# A nanobody interface on a putative MerR regulator

The target is a putative MerR transcriptional regulator from Planctomycetota, possibly one domain of it: MTPPTDDLTLDELCQDATRLLQKHGLLDAQTDGRVSDAPDARTVRYYTTMGLVDRPRIVDREARYGWRQVLQVLTIKALQHQGRPLLQIQKLLYGRSEAELESVLRGVTERPQQRRPAVKTVTVREVVLEPGLRLLVEDGFAASDADSLVARFRAAVAALSASNGGSPS

The starting binder is a nanobody: EVQLVESGGGLVQPGGSLRLSCTASGMRRPNSDMGWYRQAPGNQRELAATIDVLGFAEYADSVKGRFTISRDKNTVYLQMNSLKPEDTAVYYCHLELFLSLTRSENYWGQGTQVTVSS

Predicted starting complex, target first:
Amino acid sequence: MTPPTDDLTLDELCQDATRLLQKHGLLDAQTDGRVSDAPDARTVRYYTTMGLVDRPRIVDREARYGWRQVLQVLTIKALQHQGRPLLQIQKLLYGRSEAELESVLRGVTERPQQRRPAVKTVTVREVVLEPGLRLLVEDGFAASDADSLVARFRAAVAALSASNGGSPS
Amino acid sequence: EVQLVESGGGLVQPGGSLRLSCTASGMRRPNSDMGWYRQAPGNQRELAATIDVLGFAEYADSVKGRFTISRDKNTVYLQMNSLKPEDTAVYYCHLELFLSLTRSENYWGQGTQVTVSS
Repeated sequence: MTPPTDDLTLDELCQDATRLLQKHGLLDAQTDGRVSDAPDARTVRYYTTMGLVDRPRIVDREARYGWRQVLQVLTIKALQHQGRPLLQIQKLLYGRSEAELESVLRGVTERPQQRRPAVKTVTVREVVLEPGLRLLVEDGFAASDADSLVARFRAAVAALSASNGGSPS
Repeated sequence: EVQLVESGGGLVQPGGSLRLSCTASGMRRPNSDMGWYRQAPGNQRELAATIDVLGFAEYADSVKGRFTISRDKNTVYLQMNSLKPEDTAVYYCHLELFLSLTRSENYWGQGTQVTVSS
């Protein structure tokens, strides 16, 4: 028996939607410290009130969301990114299936011309361990085996010390 | 418990075709990237192709135009055409399951041998 995939919390819905919107360039960049237009819990609840996003299931007094609601949020944000007002978006999305929502998303997210992969970008967090030593961690990293990771880190530090030191005392 | 079931490898002559498939199960979140990495003897494992949950694909330059990745929910397919001896490698199904903006889990298949030889 396969567990259902429609068991997201509201925060998880917002995180999944935000990640996909960021990956596909559908969020406005912050330009002077203003807050991003990423979907947050208040915005999703507002969409639910307007009938743009399906109401969640209630399990043990908690709202639970699925892939359909993720698609609805993505499609709303993608159409807003094109400059469409919510009333128009509501009319466009009324009654659409998951397949139809996916089709709308593909139409909005397709690039005007094929992008050459000359530059690959990766989001990283930078941790300053001490002056002169920084750890760069790619977004979404999670160690699957902490002991193995610690062992590899110790080996790397030892290698860097031997290379940089040049003259052990 | 996440499981990846791979099929489709084998031996083929240069210019031939193979189709790999991989089905993922046991995920509790829908947002994931799936694809294949390959590793030839003596080399590091490298990306061949990947596809996200919305169907957007990326390819290594060495396989563009010859390989096509596609996805139906949790099953991913790699159609490999015009195979060359340098495509000989173990191909590993890969799943990256996104848990948050900053966390993901990575899962690997057992690998399947693809050998291109006359």

Numbering runs sequentially along each chain and follows no antibody scheme. All structures and outcomes here are computed predictions rather than measurements, and real binding may differ.

The site is largely helical. In the starting complex, binder V53 and L54 in CDR2 rest on a hydrophobic patch around target L20 and W67, while binder D33 and D52 form salt bridges with target K23. In CDR1, binder R29 pairs with target E12 and D16, and in CDR3, binder F98 and L101 lie against target R19. Each candidate is made from, and compared with, the best design so far, called the parent.

## CDR2 and CDR1 around the hydrophobic patch

The first candidate combines L to W at position 54 with F to Y at position 56, and is computed to be unfavorable. In the parent, L54 sits among target L20, W67 and L74, and F56 lies against target H24 and T109. The candidate cannot be placed reliably on the target. Tryptophan may be too bulky for the space leucine fills, although the two mutations are not separated.

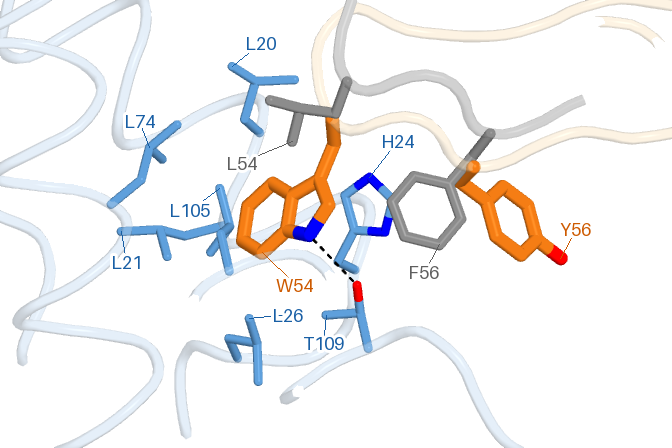
L to W at position 54 and F to Y at position 56, with old side chains gray, new ones orange, and target residues including L20, H24 and L74 blue. Throughout, dashed lines are the polar contacts of just the one model drawn; the text follows the consensus of the predictions, so the two can differ.

Mutating R to I at position 28, P to I at position 30 and D to G at position 33 is computed to be neutral, and the parent is kept. I28 only grazes target T5 and D6. I30 retains proline's contact with target W67 and exchanges L8 for P4 and D6, adding a backbone hydrogen bond to D6. Glycine gives up the salt bridge to target K23, and binder R29 loses its bridge to target E12. The gains and losses plausibly cancel.

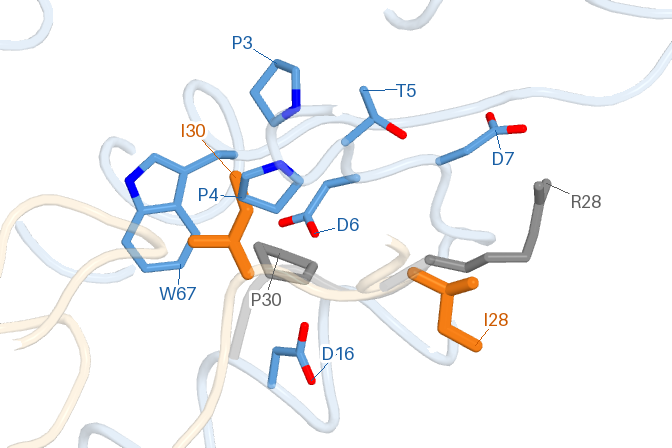
P to I at position 30 and R to I at position 28, beside target P4, T5, D6 and W67.

F to W at position 56, with R to N at position 103, also makes little computed difference and is not adopted. The larger ring stays on target H24 but loses T109, so its extra surface appears to go unused. Neither residue at binder position 103 makes lasting contact with the target.

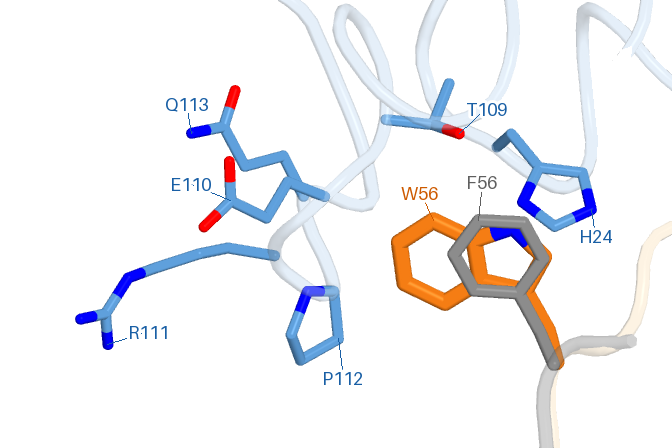
F to W at position 56, with target H24 and the stretch from T109 to Q113.

## CDR3 at target R19 and CDR1 at target W67

F to Y at position 98, together with R to E at position 103, is computed to be favorable and gives a new parent. Tyrosine lies against target R19 as phenylalanine does, and position 103 remains out of contact. The contacts do not explain the gain, and neither mutation can be credited alone.

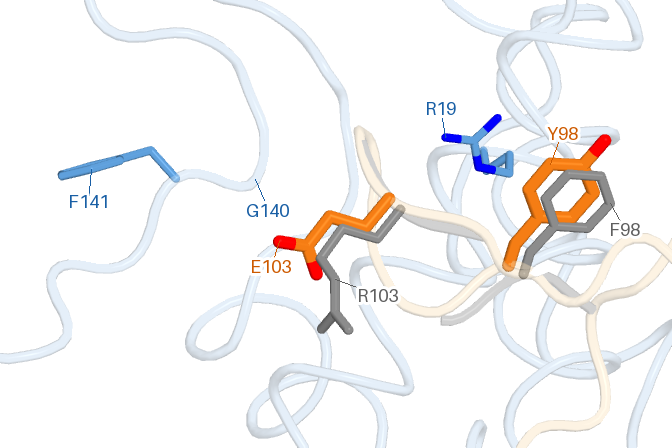
F to Y at position 98 and R to E at position 103, with target R19, G140 and F141.

The next candidate carries P to Y at position 30, F to L at position 56 and Y to W at position 98; it is computed to be favorable, and all three are carried forward. Where proline touches target L8 and W67, Y30 also reaches G66 and V70. It hydrogen-bonds to the target backbone at T5 and W67, and through its own backbone to target D16. Unlike proline, tyrosine offers both a hydroxyl and a backbone NH, which may suit this partly polar surface.

Meanwhile, L56 rests on target K23 and H24, and W98 stays on target R19. Binder R28 gains a salt bridge to target D7, while binder R29 and N31 gain hydrogen bonds to target Q15 and R19, respectively. The new contacts point to CDR1, though its share is not isolated.

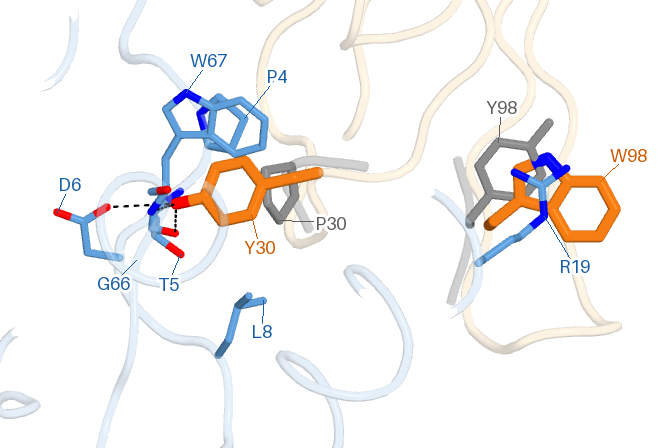
P to Y at position 30 and Y to W at position 98, with target T5, L8, R19 and W67.

## Position 54 and the CDR1 and CDR3 contacts

R to S at position 28 with L to Y at position 54 is computed to be strongly unfavorable. Serine cannot keep the salt bridge to target D7, and tyrosine replaces a leucine now surrounded by target L20, H24, L74 and L105. No reliable complex emerges, so a poor fit of the rigid, polar-tipped ring is only an inference.

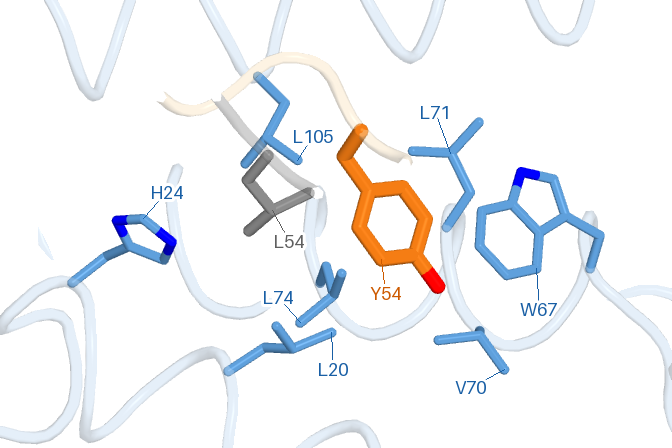
L to Y at position 54, among target L20, H24, W67, L74 and L105.

Combining Y to F at position 30, D to E at position 33 and L to K at position 54 is likewise computed to be strongly unfavorable, with no dependable placement. Phenylalanine lacks the hydroxyl available for bonding to the target backbone, and glutamate lengthens the partner of target K23. Lysine would bring a charge into the hydrophobic patch, probably the costliest of these changes.

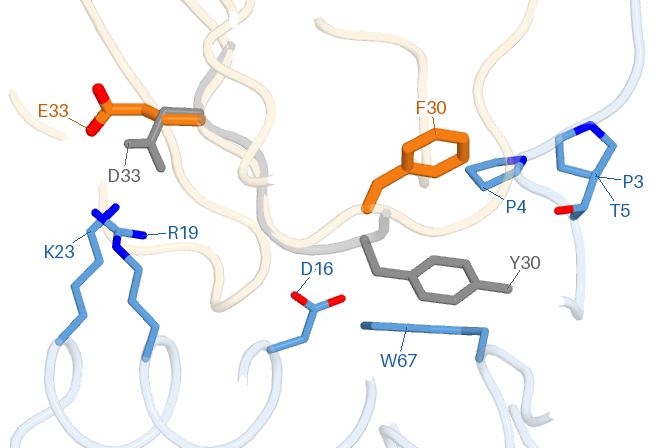
Y to F at position 30 and D to E at position 33, overlaid on the parent's pose near target T5, R19, K23 and W67.

Restoring the starting residues by Y to P at position 30 and W to F at position 98 is computed to be unfavorable. Proline falls back to target L8 and W67 without tyrosine's hydrogen bonds, and neighboring CDR1 residues lose their polar links to target D7, Q15 and R19. F98 still lies on target R19. This suggests that Y30 helps arrange the loop, although position 98 may also contribute.

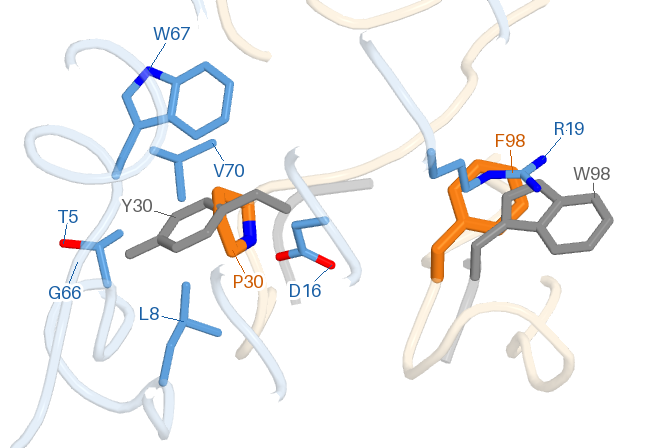
Y to P at position 30 and W to F at position 98, with target L8, D16, R19 and W67.

## The helix face from target D16 to H24

A candidate with G to T at position 26, R to N at position 28 and D to L at position 52 is computed to be highly unfavorable. In the parent, G26 has no lasting contact, R28 pairs with target D7, and D52 both pairs with target K23 and hydrogen-bonds to H24. Leucine can make neither of aspartate's polar interactions. That loss is a likely cause, but the candidate's position on the target is too uncertain to confirm it.

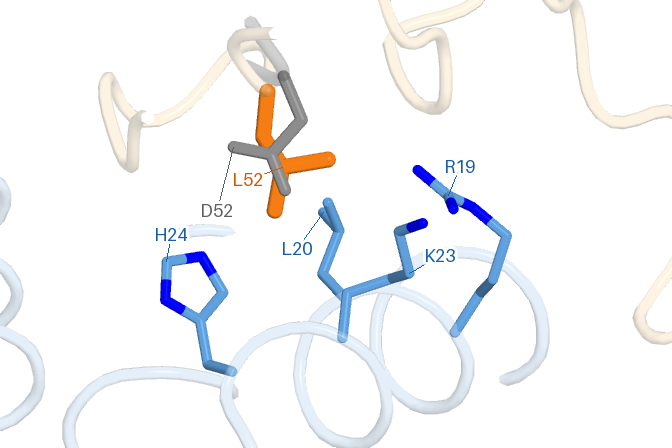
D to L at position 52, beside target R19, L20, K23 and H24.

D to K at position 52, L to Q at position 56 and L to D at position 101 are together computed to be strongly unfavorable, again without a credible complex. Lysine would face the like charge of target K23. The other mutations put polar groups where leucines cover target K23 and H24, and T18 and R19. Both repulsion and lost packing could contribute.

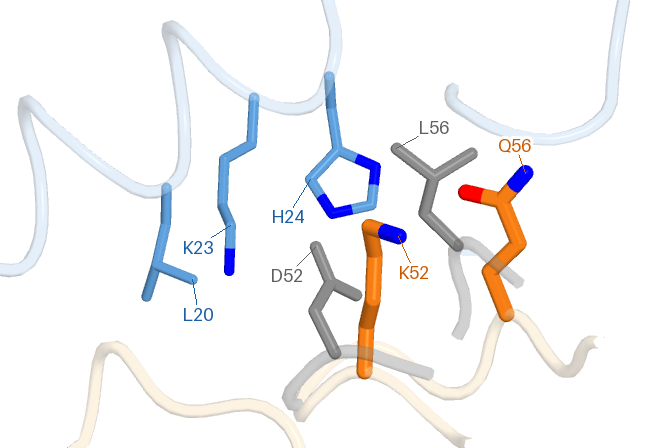
D to K at position 52 and L to Q at position 56, with target L20, K23 and H24.

For N to W at position 31, L to D at position 56 and L to K at position 101, the computed effect is strongly unfavorable. W31 touches target R19 and L20 but lacks asparagine's hydrogen bond to R19, and D56 keeps only target H24. K101 leaves target T18 and R19, perhaps repelled by the arginine. Binder W98 also loses R19, and binder R28 loses target D7, so the disruption extends beyond the mutated positions.

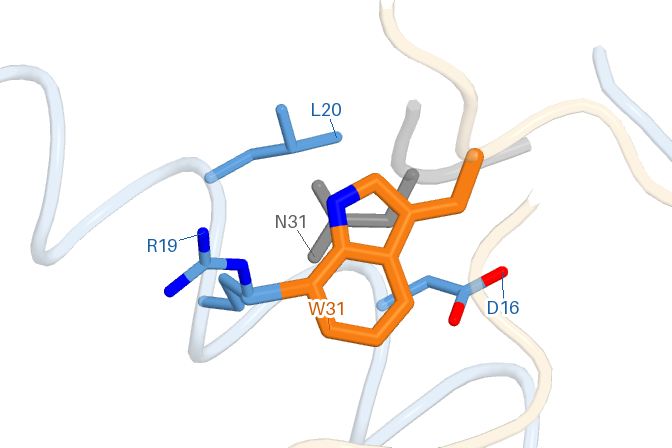
N to W at position 31, with target D16, R19 and L20.

Y to R at position 30, N to D at position 31 and L to F at position 56 are computed to be neutral overall, so the parent stands. R30 touches target D6 and W67 but loses tyrosine's hydrogen bonds. D31 forms a salt bridge with target R19 while approaching the like charge of D16, and F56 spreads over target H24, T109 and E110. Tyrosine at position 30 therefore seems replaceable when other contacts compensate.

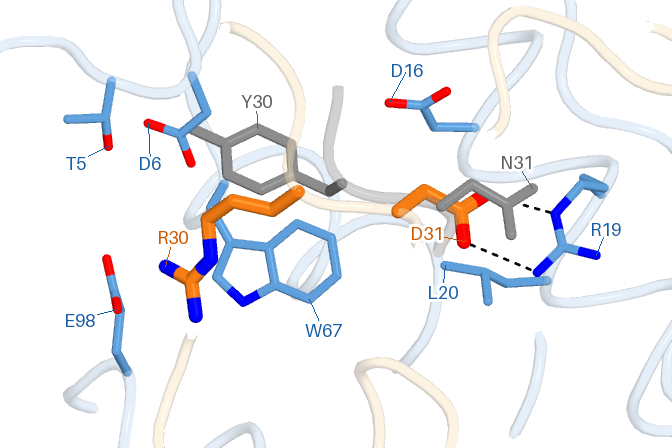
Y to R at position 30 and N to D at position 31, with target D6, D16, R19 and W67.

## The hydrophobic patch and its polar borders

The combination of Y to Q at position 30, V to S at position 53 and L to Y at position 54 is computed to be strongly unfavorable. It yields no trustworthy arrangement of the two proteins. In the parent, Y30 and V53 both meet target W67, and V53 and L54 share target L20. Making all three positions less suited to nonpolar packing probably undermines the center of the interface.

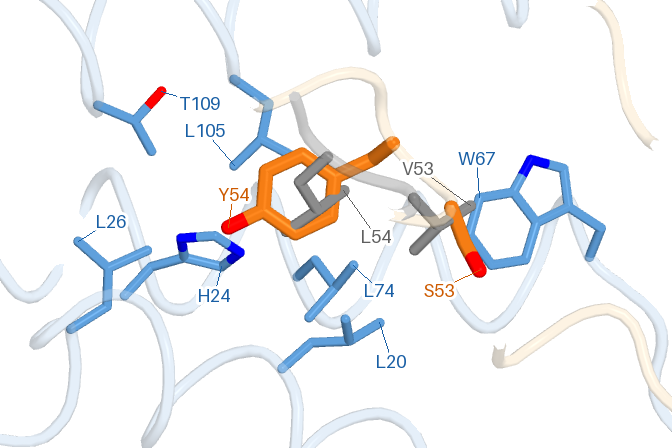
L to Y at position 54 and V to S at position 53, with target L20, W67, L74 and L105.

R to N at position 28, W to Y at position 98 and E to R at position 103 are computed to be favorable together, and this candidate becomes the parent. N28 replaces the salt bridge to target D7 with a hydrogen bond to its backbone. Y98 keeps the packing on target R19 and adds a hydrogen bond, while position 103 still makes no lasting contact.

Elsewhere, binder N31 gains a hydrogen bond to target D16, and the backbone of binder L101 gains one to target Q15. Binder R29 and Y30 lose theirs to target Q15 and T5, respectively. Better-placed polar contacts may explain the net gain. Since N28 is tolerated here, suspicion for its earlier unfavorable combination falls more heavily on leucine at position 52.

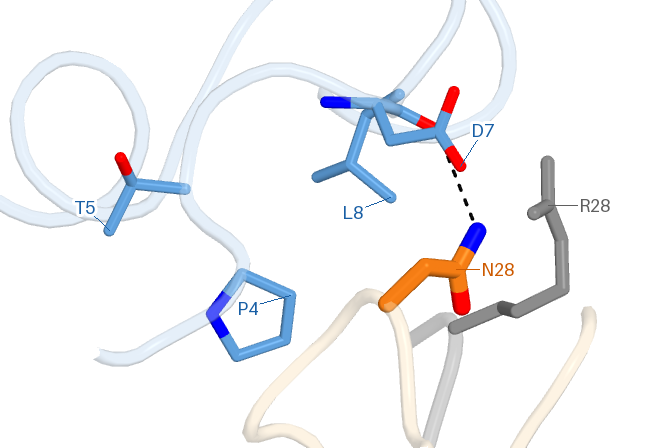
R to N at position 28, beside target P4, T5, D7 and L8.

Mutating N to Q at position 28, L to Y at position 54 and Y to R at position 98 is computed to be strongly unfavorable, and no reliable complex is predicted. Glutamine lengthens the side chain that meets the backbone of target D7, and arginine would set a positive charge against target R19. Tyrosine again replaces the leucine in the hydrophobic patch, consistent with a space that poorly accommodates aromatic rings.

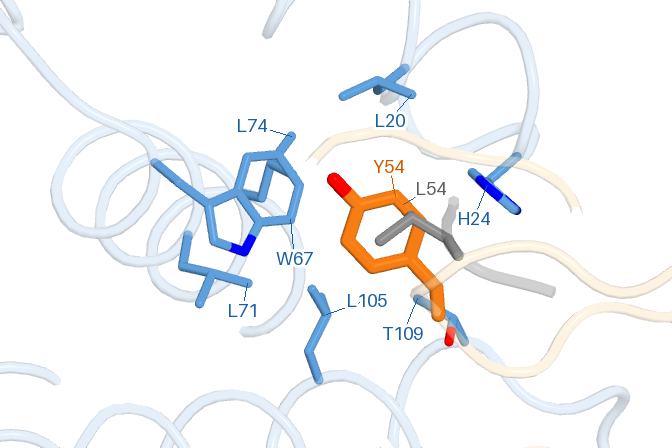
L to Y at position 54, with target L20, H24, W67, L74 and L105.

## The interface as a whole

The best design differs from the start by R to N at position 28, P to Y at position 30, F to L at position 56 and F to Y at position 98. It is computed to be far more favorable than the start, with moderate confidence in the predicted interface.

Its sequence is: EVQLVESGGGLVQPGGSLRLSCTASGMNRYNSDMGWYRQAPGNQRELAATIDVLGLAEYADSVKGRFTISRDKNTVYLQMNSLKPEDTAVYYCHLELYLSLTRSENYWGQGTQVTVSS

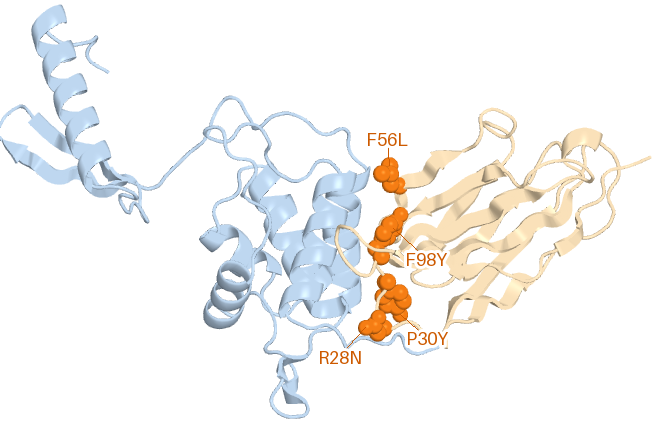
The whole final complex, with the target pale blue, the binder pale orange, and side chains that differ from the start as orange spheres.

The predictions favor an aliphatic center, with binder V53 and L54 on the patch around target L20 and W67. Beside it, they favor an acid at binder position 52 facing target K23 and H24, and leucine at position 101 against target T18 and R19. At the border, the preferred side chains can both pack and hydrogen-bond: binder Y30 at target W67, N31 between target D16 and R19, and Y98 on target R19. Binder R29 and D33 supply complementary charges, while positions 28, 56 and 103 appear more permissive.

The predictions disfavor aromatic or charged residues at binder position 54, loss of the acid at 52, and charge at 101. Every candidate with such a mutation is computed to be unfavorable, but each carries other mutations too, so this advice rests on recurring patterns rather than isolated effects.